Student: The target is the UPF0225 protein NCTC10485_02928 from Actinomycetes.

Its sequence: MRSTDPCPCGNDSVFGHCCLPLHVGEHQAAGAEELMRARYSAYATGNPDYVWASWHPRTRPAQLDIDQGPQWLGLRIVDTVAGRPGDDQGEVEFIARHDEGVLHERSRFSVRAGRWFYVDGDLLP

The starting minibinder: QPPLSKKEEYYMNKYKELKKISKEKAKEIANEFLKEFNPEDYFEYEYDDDFLNFILFAAEVKRKQ

This is the structural model for those sequences.
């Protein structure tokens, strides 16, 4: 993935001005949706370090193997509940398409030590 | 929750001081901490933000080894 390529997360921006600064630690996510988009882009670009680092330590799986994951093809944010800058919790409902099907999830996010983390989520039909 | 030992507080305070100077120096103090302590042991408790930020940093250093 080049920094001048369209960002995988679907924002109208290039990767270098969208999710890449979050992946390299130049910026922190300001809210739940921005973190969701950055995590999606990390899966789509094969960046397990960011997926791991942005996962809440209390819910983070012991092992991550995103190399065996599907090829991600697109993201659509369906809805958000809270999760704005200044909140301490939020939810993001999204639909992510991949080469084997669709992931529809309502993901929960929270702030710890001043940083947003992915906590867990519910799979939806 | 277990109180932090003087050693644990030493590492946290040194990290806070050294990260202002150099990420490489901050990594050195995390590596010394990791010889004796495991960051995962602290995630289940509600320590203050300064210590938790150090622990999160040490966990990242450990993972990249």

Everything said here about binding comes from computed structures and outcomes, not from measurements.

What does Leu56→Phe do in the binder?

Tutor: Predicted affinity is higher, so this design becomes the reference, the one that mutations are made in and compared with. Leu56, in the binder's fourth helix, rests against target Phe117. Phenylalanine keeps that contact and also reaches target Pro57, Arg112 and Arg115. The broader ring probably covers this patch better, outweighing a lost backbone hydrogen bond between binder Phe43 and target Arg58.

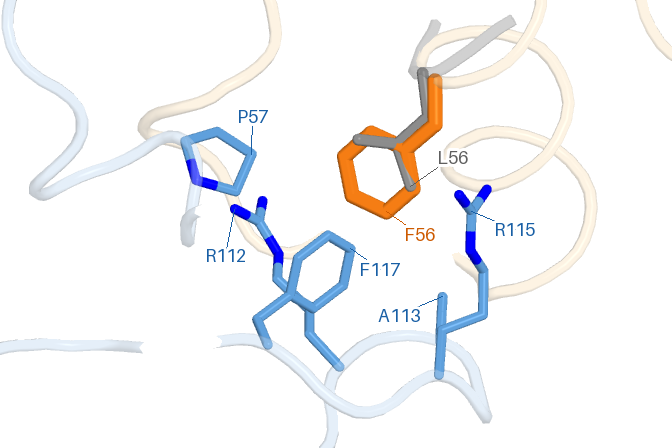
Leu56→Phe, with the old side chain gray, the new one orange, and target Pro57, Arg112, Ala113, Arg115 and Phe117 blue. Throughout, dashed lines are the polar contacts of just the one model drawn; the description keeps to bonds found in a majority of the models.

Student: With Phe56 in place, what about Leu52→Asp?

Tutor: It scores far below the reference. Leu52, in the same helix, lies against target Arg112, and with aspartate no reliable binding arrangement emerges. An acid could pair with arginine, but in this setting that apparently fails to replace leucine's packing.

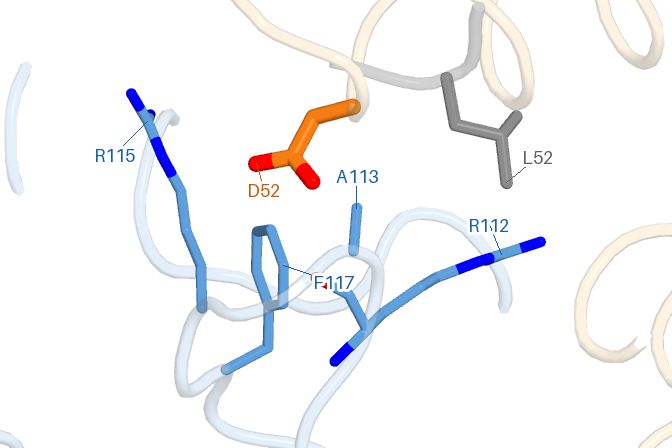
Leu52→Asp beside target Arg112, Ala113, Arg115 and Phe117.

Student: How does Glu46→Lys + Asn53→Tyr + Arg63→Leu fare?

Tutor: The combination is computed to be strongly unfavorable, and the binder's placement becomes uncertain. In the reference, loop residue Glu46 forms a salt bridge with target Arg58, Asn53 hydrogen-bonds to the backbone of target Ala113, and Arg63 pairs with target Asp49 while touching target Trp52. Both charge pairs are removed, but no single mutation can be blamed.

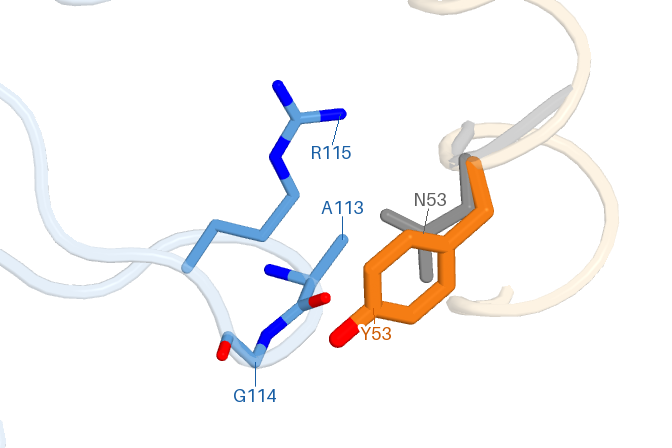
Asn53→Tyr, overlaid on the earlier pose, near target Ala113, Gly114 and Arg115.

Student: And Glu44→Asp?

Tutor: Predicted affinity is about the same, so the reference stays. Either acid at this binder loop position only grazes target Arg58, so shortening the side chain changes little.

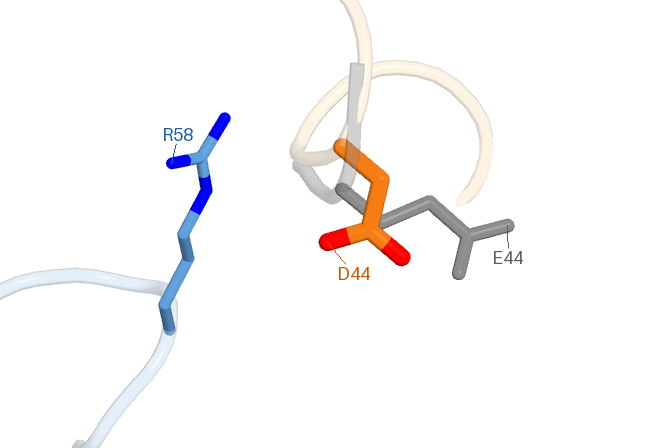
Glu44→Asp near target Arg58.

Student: What happens with Arg63→Met?

Tutor: It is expected to reduce affinity greatly. Arg63, near the end of the binder's fourth helix, both packs against target Trp52 and forms a salt bridge with target Asp49. Methionine is long and flexible but uncharged, and it yields no dependable pose. That suggests the charge pair helps anchor this end.

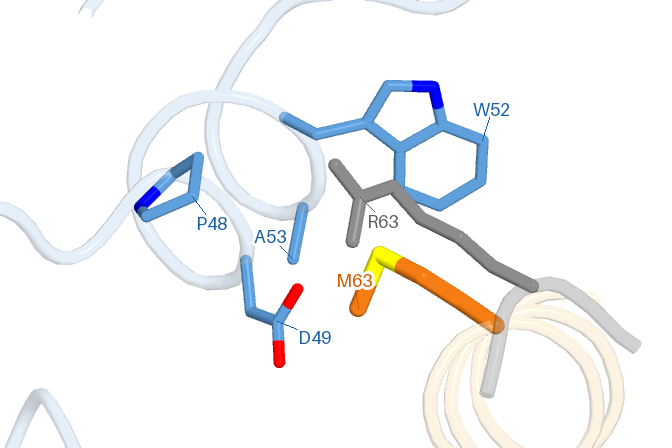
Arg63→Met with target Pro48, Asp49, Trp52 and Ala53.

Student: The binder has its own Asp49. What does Asp49→Tyr do there?

Tutor: Predicted affinity is lower. This fourth-helix aspartate sits against target Ala113, whereas the tyrosine design cannot be placed with confidence. A bulky ring may fit poorly beside that target loop.

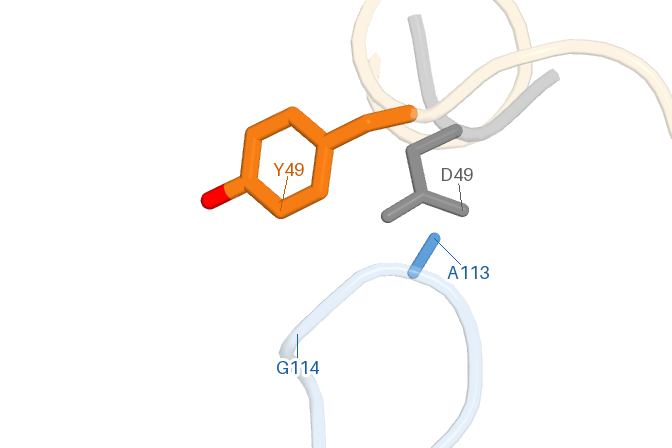
Binder Asp49→Tyr beside target Ala113 and Gly114.

Student: What about Glu46→Thr + Phe56→Leu + Arg63→Tyr?

Tutor: This design scores far below the reference, with no trustworthy model of the complex. It gives up the charges that pair with target Arg58 and Asp49, along with the ring spanning target Pro57 and Phe117. The single mutations at binder positions 56 and 63 suggest that both could contribute.

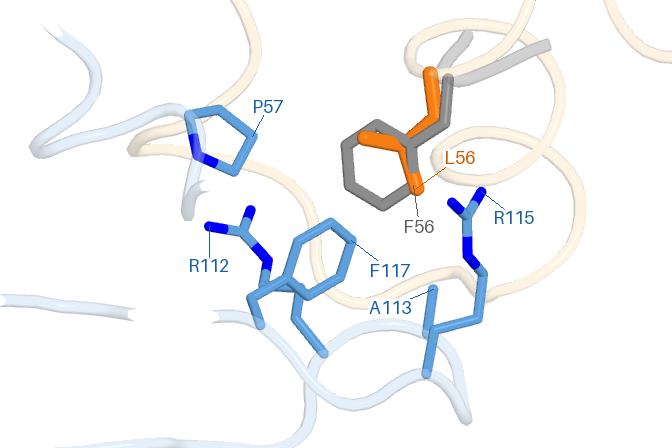
Phe56→Leu among target Pro57, Arg112, Ala113, Arg115 and Phe117.

Student: And Tyr42→Ile + Phe43→Tyr + Arg63→Lys?

Tutor: Predicted affinity is much lower, and the new contacts are unresolved. In the binder's third helix, Tyr42 only brushes target Arg112, while Phe43 lies on target Pro57 and makes a backbone hydrogen bond to that arginine. Lysine preserves the positive charge at 63, but that is not enough in this combination.

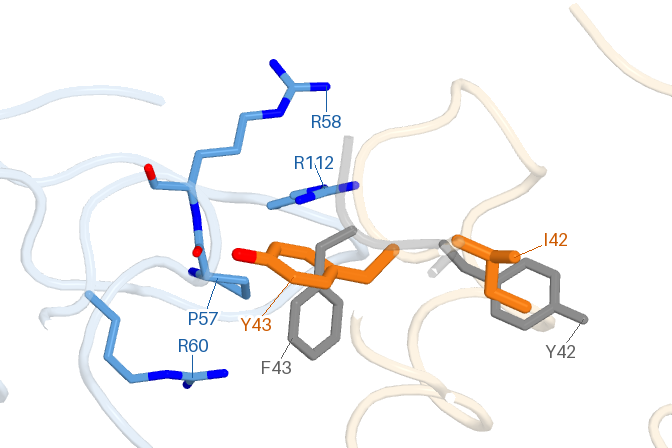
Tyr42→Ile + Phe43→Tyr, overlaid on the earlier pose, with target Pro57, Arg58, Arg60 and Arg112.

Student: How does Glu44→Ile compare?

Tutor: It is computed to be highly unfavorable and leaves no clear binding mode. Glu44's faint contact with target Arg58 does not explain so large a drop. Since aspartate is tolerated, the binder loop may need an acid here, or may accommodate a branched hydrophobic residue poorly.

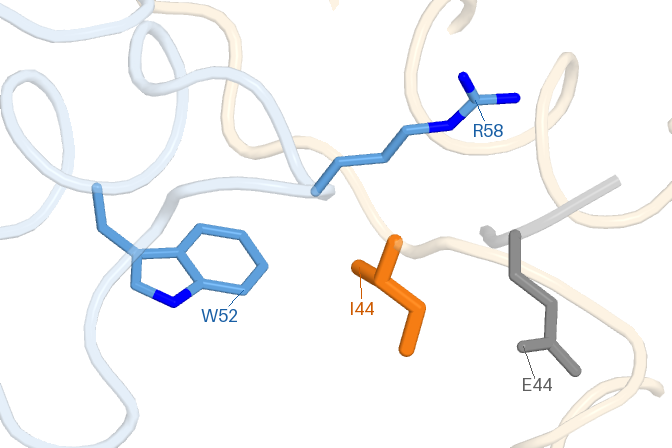
Glu44→Ile, overlaid on the earlier pose, near target Trp52 and Arg58.

Student: What does Asn53→Leu do?

Tutor: It is expected to enhance affinity, and Leu53 joins Phe56 in the reference. This fourth-helix position trades a hydrogen bond to the backbone of target Ala113 for packing against target Ala113 and Arg115. Alanine's methyl group and arginine's hydrocarbon stem offer nonpolar surface, which leucine can plausibly cover without the cost of stripping water from an amide.

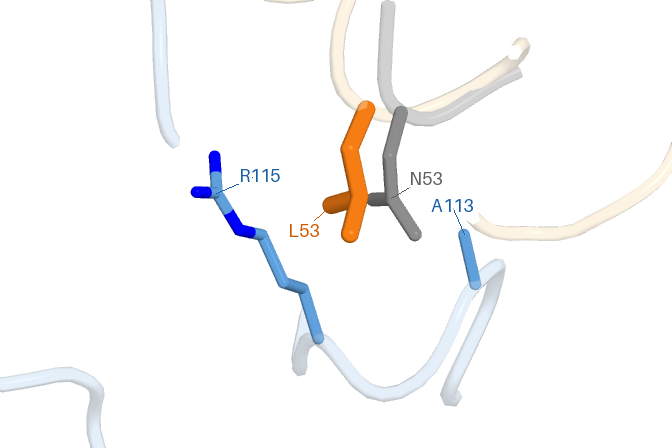
Asn53→Leu beside target Ala113 and Arg115.

Student: What about Tyr45→Glu?

Tutor: It scores about level with the reference and is not adopted. Both residues link this binder loop to target Arg112 through a backbone hydrogen bond, which need not depend on the side chain. Binder Ala59 loses its contact with target Trp52, with no evident net cost.

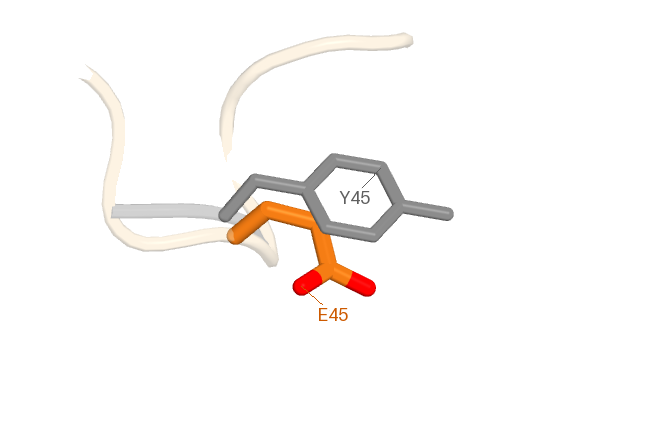
Tyr45→Glu, with no target residue close enough to be drawn.

Student: How does Glu9→Leu + Glu44→Asp + Leu52→Asp turn out?

Tutor: Predicted affinity is far lower, and the binder has no settled position. In the reference, Glu9 in the first helix makes no steady target contact, Glu44 has a backbone hydrogen bond to target Arg58, and Leu52 touches target Ala113. Losing leucine's packing may matter, as may an indirect effect of Leu9 on the binder, but this design cannot separate them.

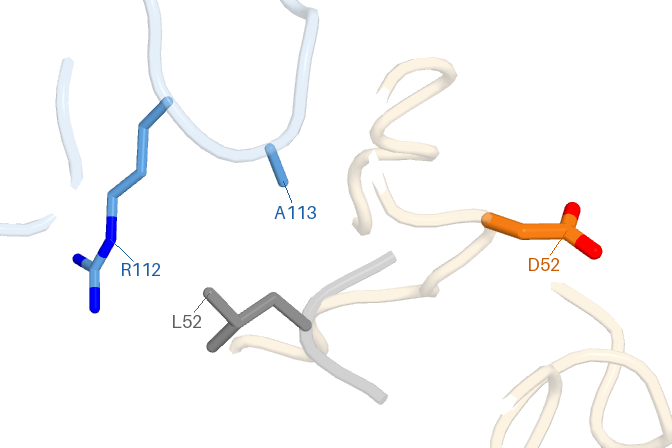
Leu52→Asp, overlaid on the earlier pose, near target Arg112 and Ala113.

Student: And Glu44→Asp + Tyr45→Glu + Leu52→Asp?

Tutor: This design scores far above the reference and replaces it, carrying all three mutations forward. Binder position 52 exchanges packing on target Ala113 for a salt bridge with target Arg112. Around the same arginine, binder Glu45 keeps the backbone hydrogen bond, Tyr42 gains one, and Glu46 adds packing. Meanwhile, binder position 44 goes from a backbone hydrogen bond with target Arg58 to a faint touch, and binder Glu60 leaves target Ala53.

Asp52 appears to depend on its surroundings. This design differs from the previous one only in having Glu45 and retaining Glu9, and Tyr45→Glu alone is neutral. The acids may work together to settle the binder around target Arg112, so the credit belongs to the combination.

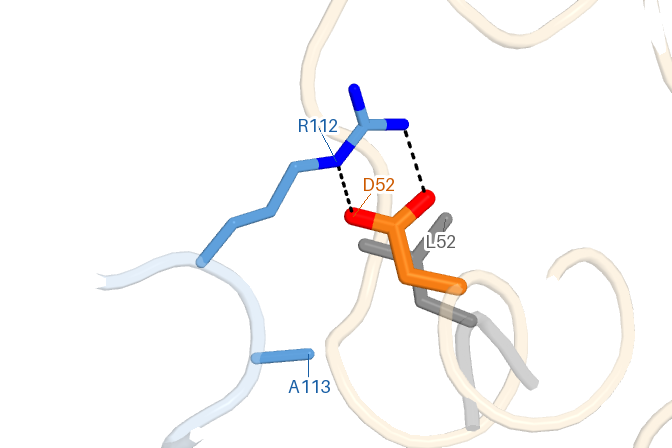
Leu52→Asp beside target Arg112 and Ala113.

Student: From there, what does Leu53→Val + Phe56→Leu + Arg63→Trp do?

Tutor: It is expected to reduce affinity sharply. Binder Val53 hardly reaches target Ala113 and loses target Arg115. Leu56 keeps target Pro57 and Phe117 but loses target Arg112 and Ala113. Trp63 still meets target Trp52, although the salt bridge to target Asp49 becomes a hydrogen bond. Binder Asp49 and Ala59 also lose their packing. Thinner coverage and the missing charge probably both contribute.

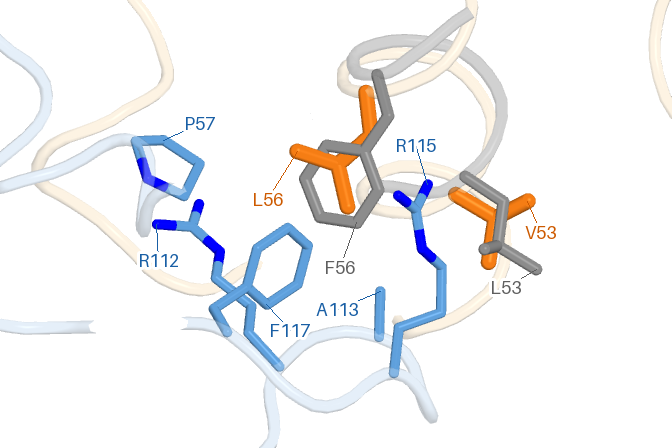
Leu53→Val + Phe56→Leu with target Pro57, Arg112, Ala113, Arg115 and Phe117.

Student: What about Phe43→Ile + Asp49→Ile + Leu53→Ile?

Tutor: Together they are computed to be very unfavorable, with no credible pose. The original binder residues cover target Pro57, Ala113 and Arg115. Isoleucine branches close to the backbone and may fit these helical sites poorly, so added hydrophobicity seems no substitute for shape.

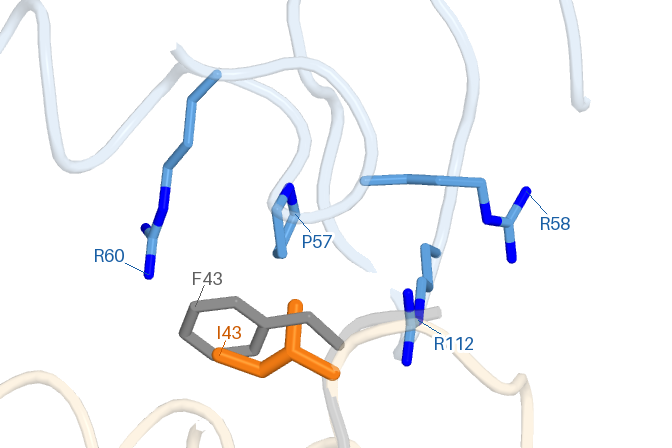
Phe43→Ile near target Pro57, Arg58, Arg60 and Arg112.

Student: And Phe43→Glu + Asp49→Met + Arg63→Met?

Tutor: Predicted affinity is much lower, and the interface is undefined. The binder loses the ring on target Pro57, the small residue against target Ala113, and the charge facing target Asp49. Arg63→Met is very costly alone in an earlier reference, so this result says little about the other two.

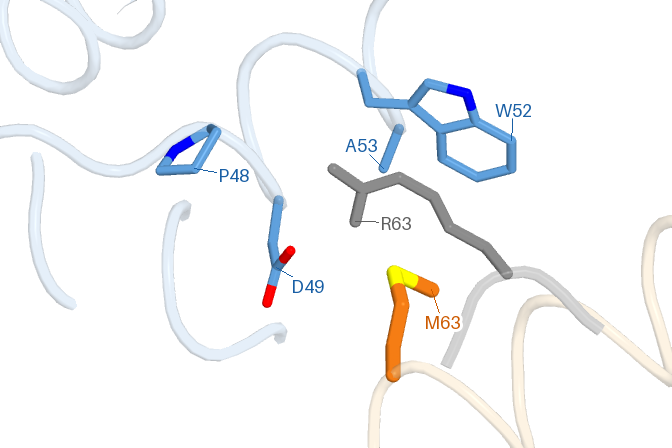
Arg63→Met, overlaid on the earlier pose, with target Pro48, Asp49, Trp52 and Ala53.

Student: How does Glu60→Tyr fare?

Tutor: It scores far below the reference. Glu60, in the binder's fourth helix, lies against target Trp52, whereas tyrosine contacts target Asp49. The pose shifts, and binder Phe56 loses touch with target Ala113. Making room for the ring may pull the helix out of its better fit.

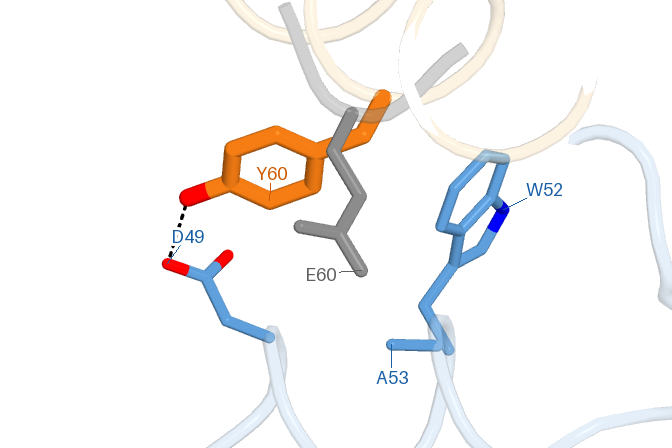
Glu60→Tyr near target Asp49, Trp52 and Ala53.

Student: What does Glu46→Asp do?

Tutor: Predicted affinity is essentially unchanged, so Glu46 stays. Aspartate keeps this loop position's packing against target Arg112 and adds salt bridges to target Arg58 and Arg112. Binder Asp44 also gains a backbone hydrogen bond to target Arg58, while binder Ala59 loses target Trp52. Extra salt bridges need not bring a gain, perhaps because charged groups must shed water to form them.

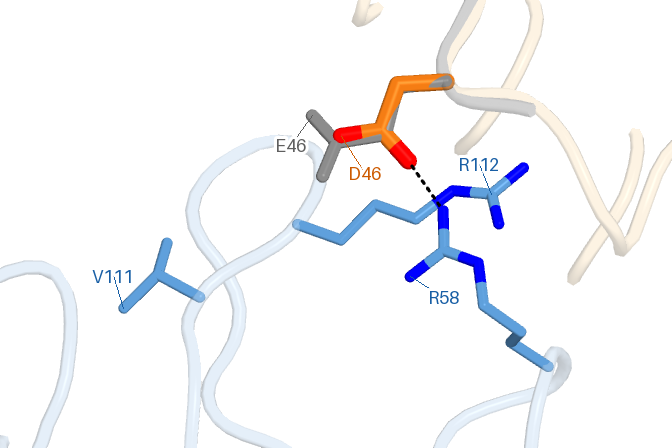
Glu46→Asp beside target Arg58, Val111 and Arg112.

Student: Which design is best overall?

Tutor: The one carrying Glu44→Asp + Tyr45→Glu + Leu52→Asp + Asn53→Leu + Leu56→Phe. Its predicted affinity is far higher than the starting design's, and its interface is modelled with confidence.

Its sequence: QPPLSKKEEYYMNKYKELKKISKEKAKEIANEFLKEFNPEDYFDEEYDDDFDLFIFFAAEVKRKQ

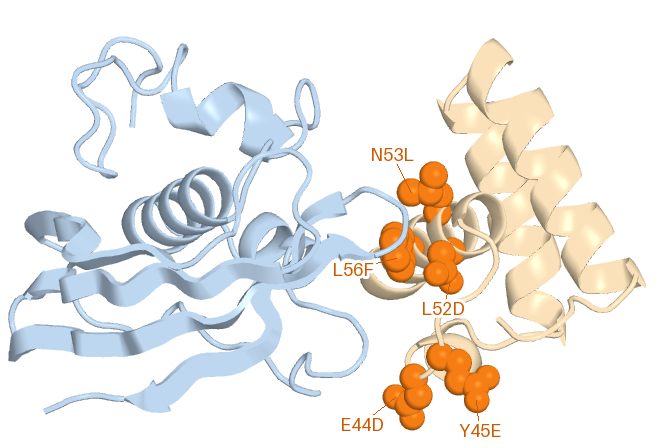
The whole final complex, with the target pale blue, the binder pale orange, and side chains that differ from the start as orange spheres.

Student: So what does this target want from a binder?

Tutor: The predictions favor nonpolar coverage of target Pro57, Ala113, Arg115 and Phe117, supplied by binder Phe56 and Leu53, each supported by a single mutation. Binder Phe43 also covers target Pro57, though its contribution is never isolated.

They also favor surrounding target Arg112 with backbone hydrogen bonds from binder positions 42, 43 and 45 and a salt bridge from Asp52, which is favorable only in the design that also has Asp44 and Glu45. Farther along the helix, they favor binder Arg63 against target Asp49 and Trp52. Either acid serves at binder positions 44 and 46.

In the binder, the predictions argue against removing the charge at 63, shrinking Phe56 to leucine, placing tyrosine at 49 or 60, putting isoleucine at 44, or introducing Asp52 on its own.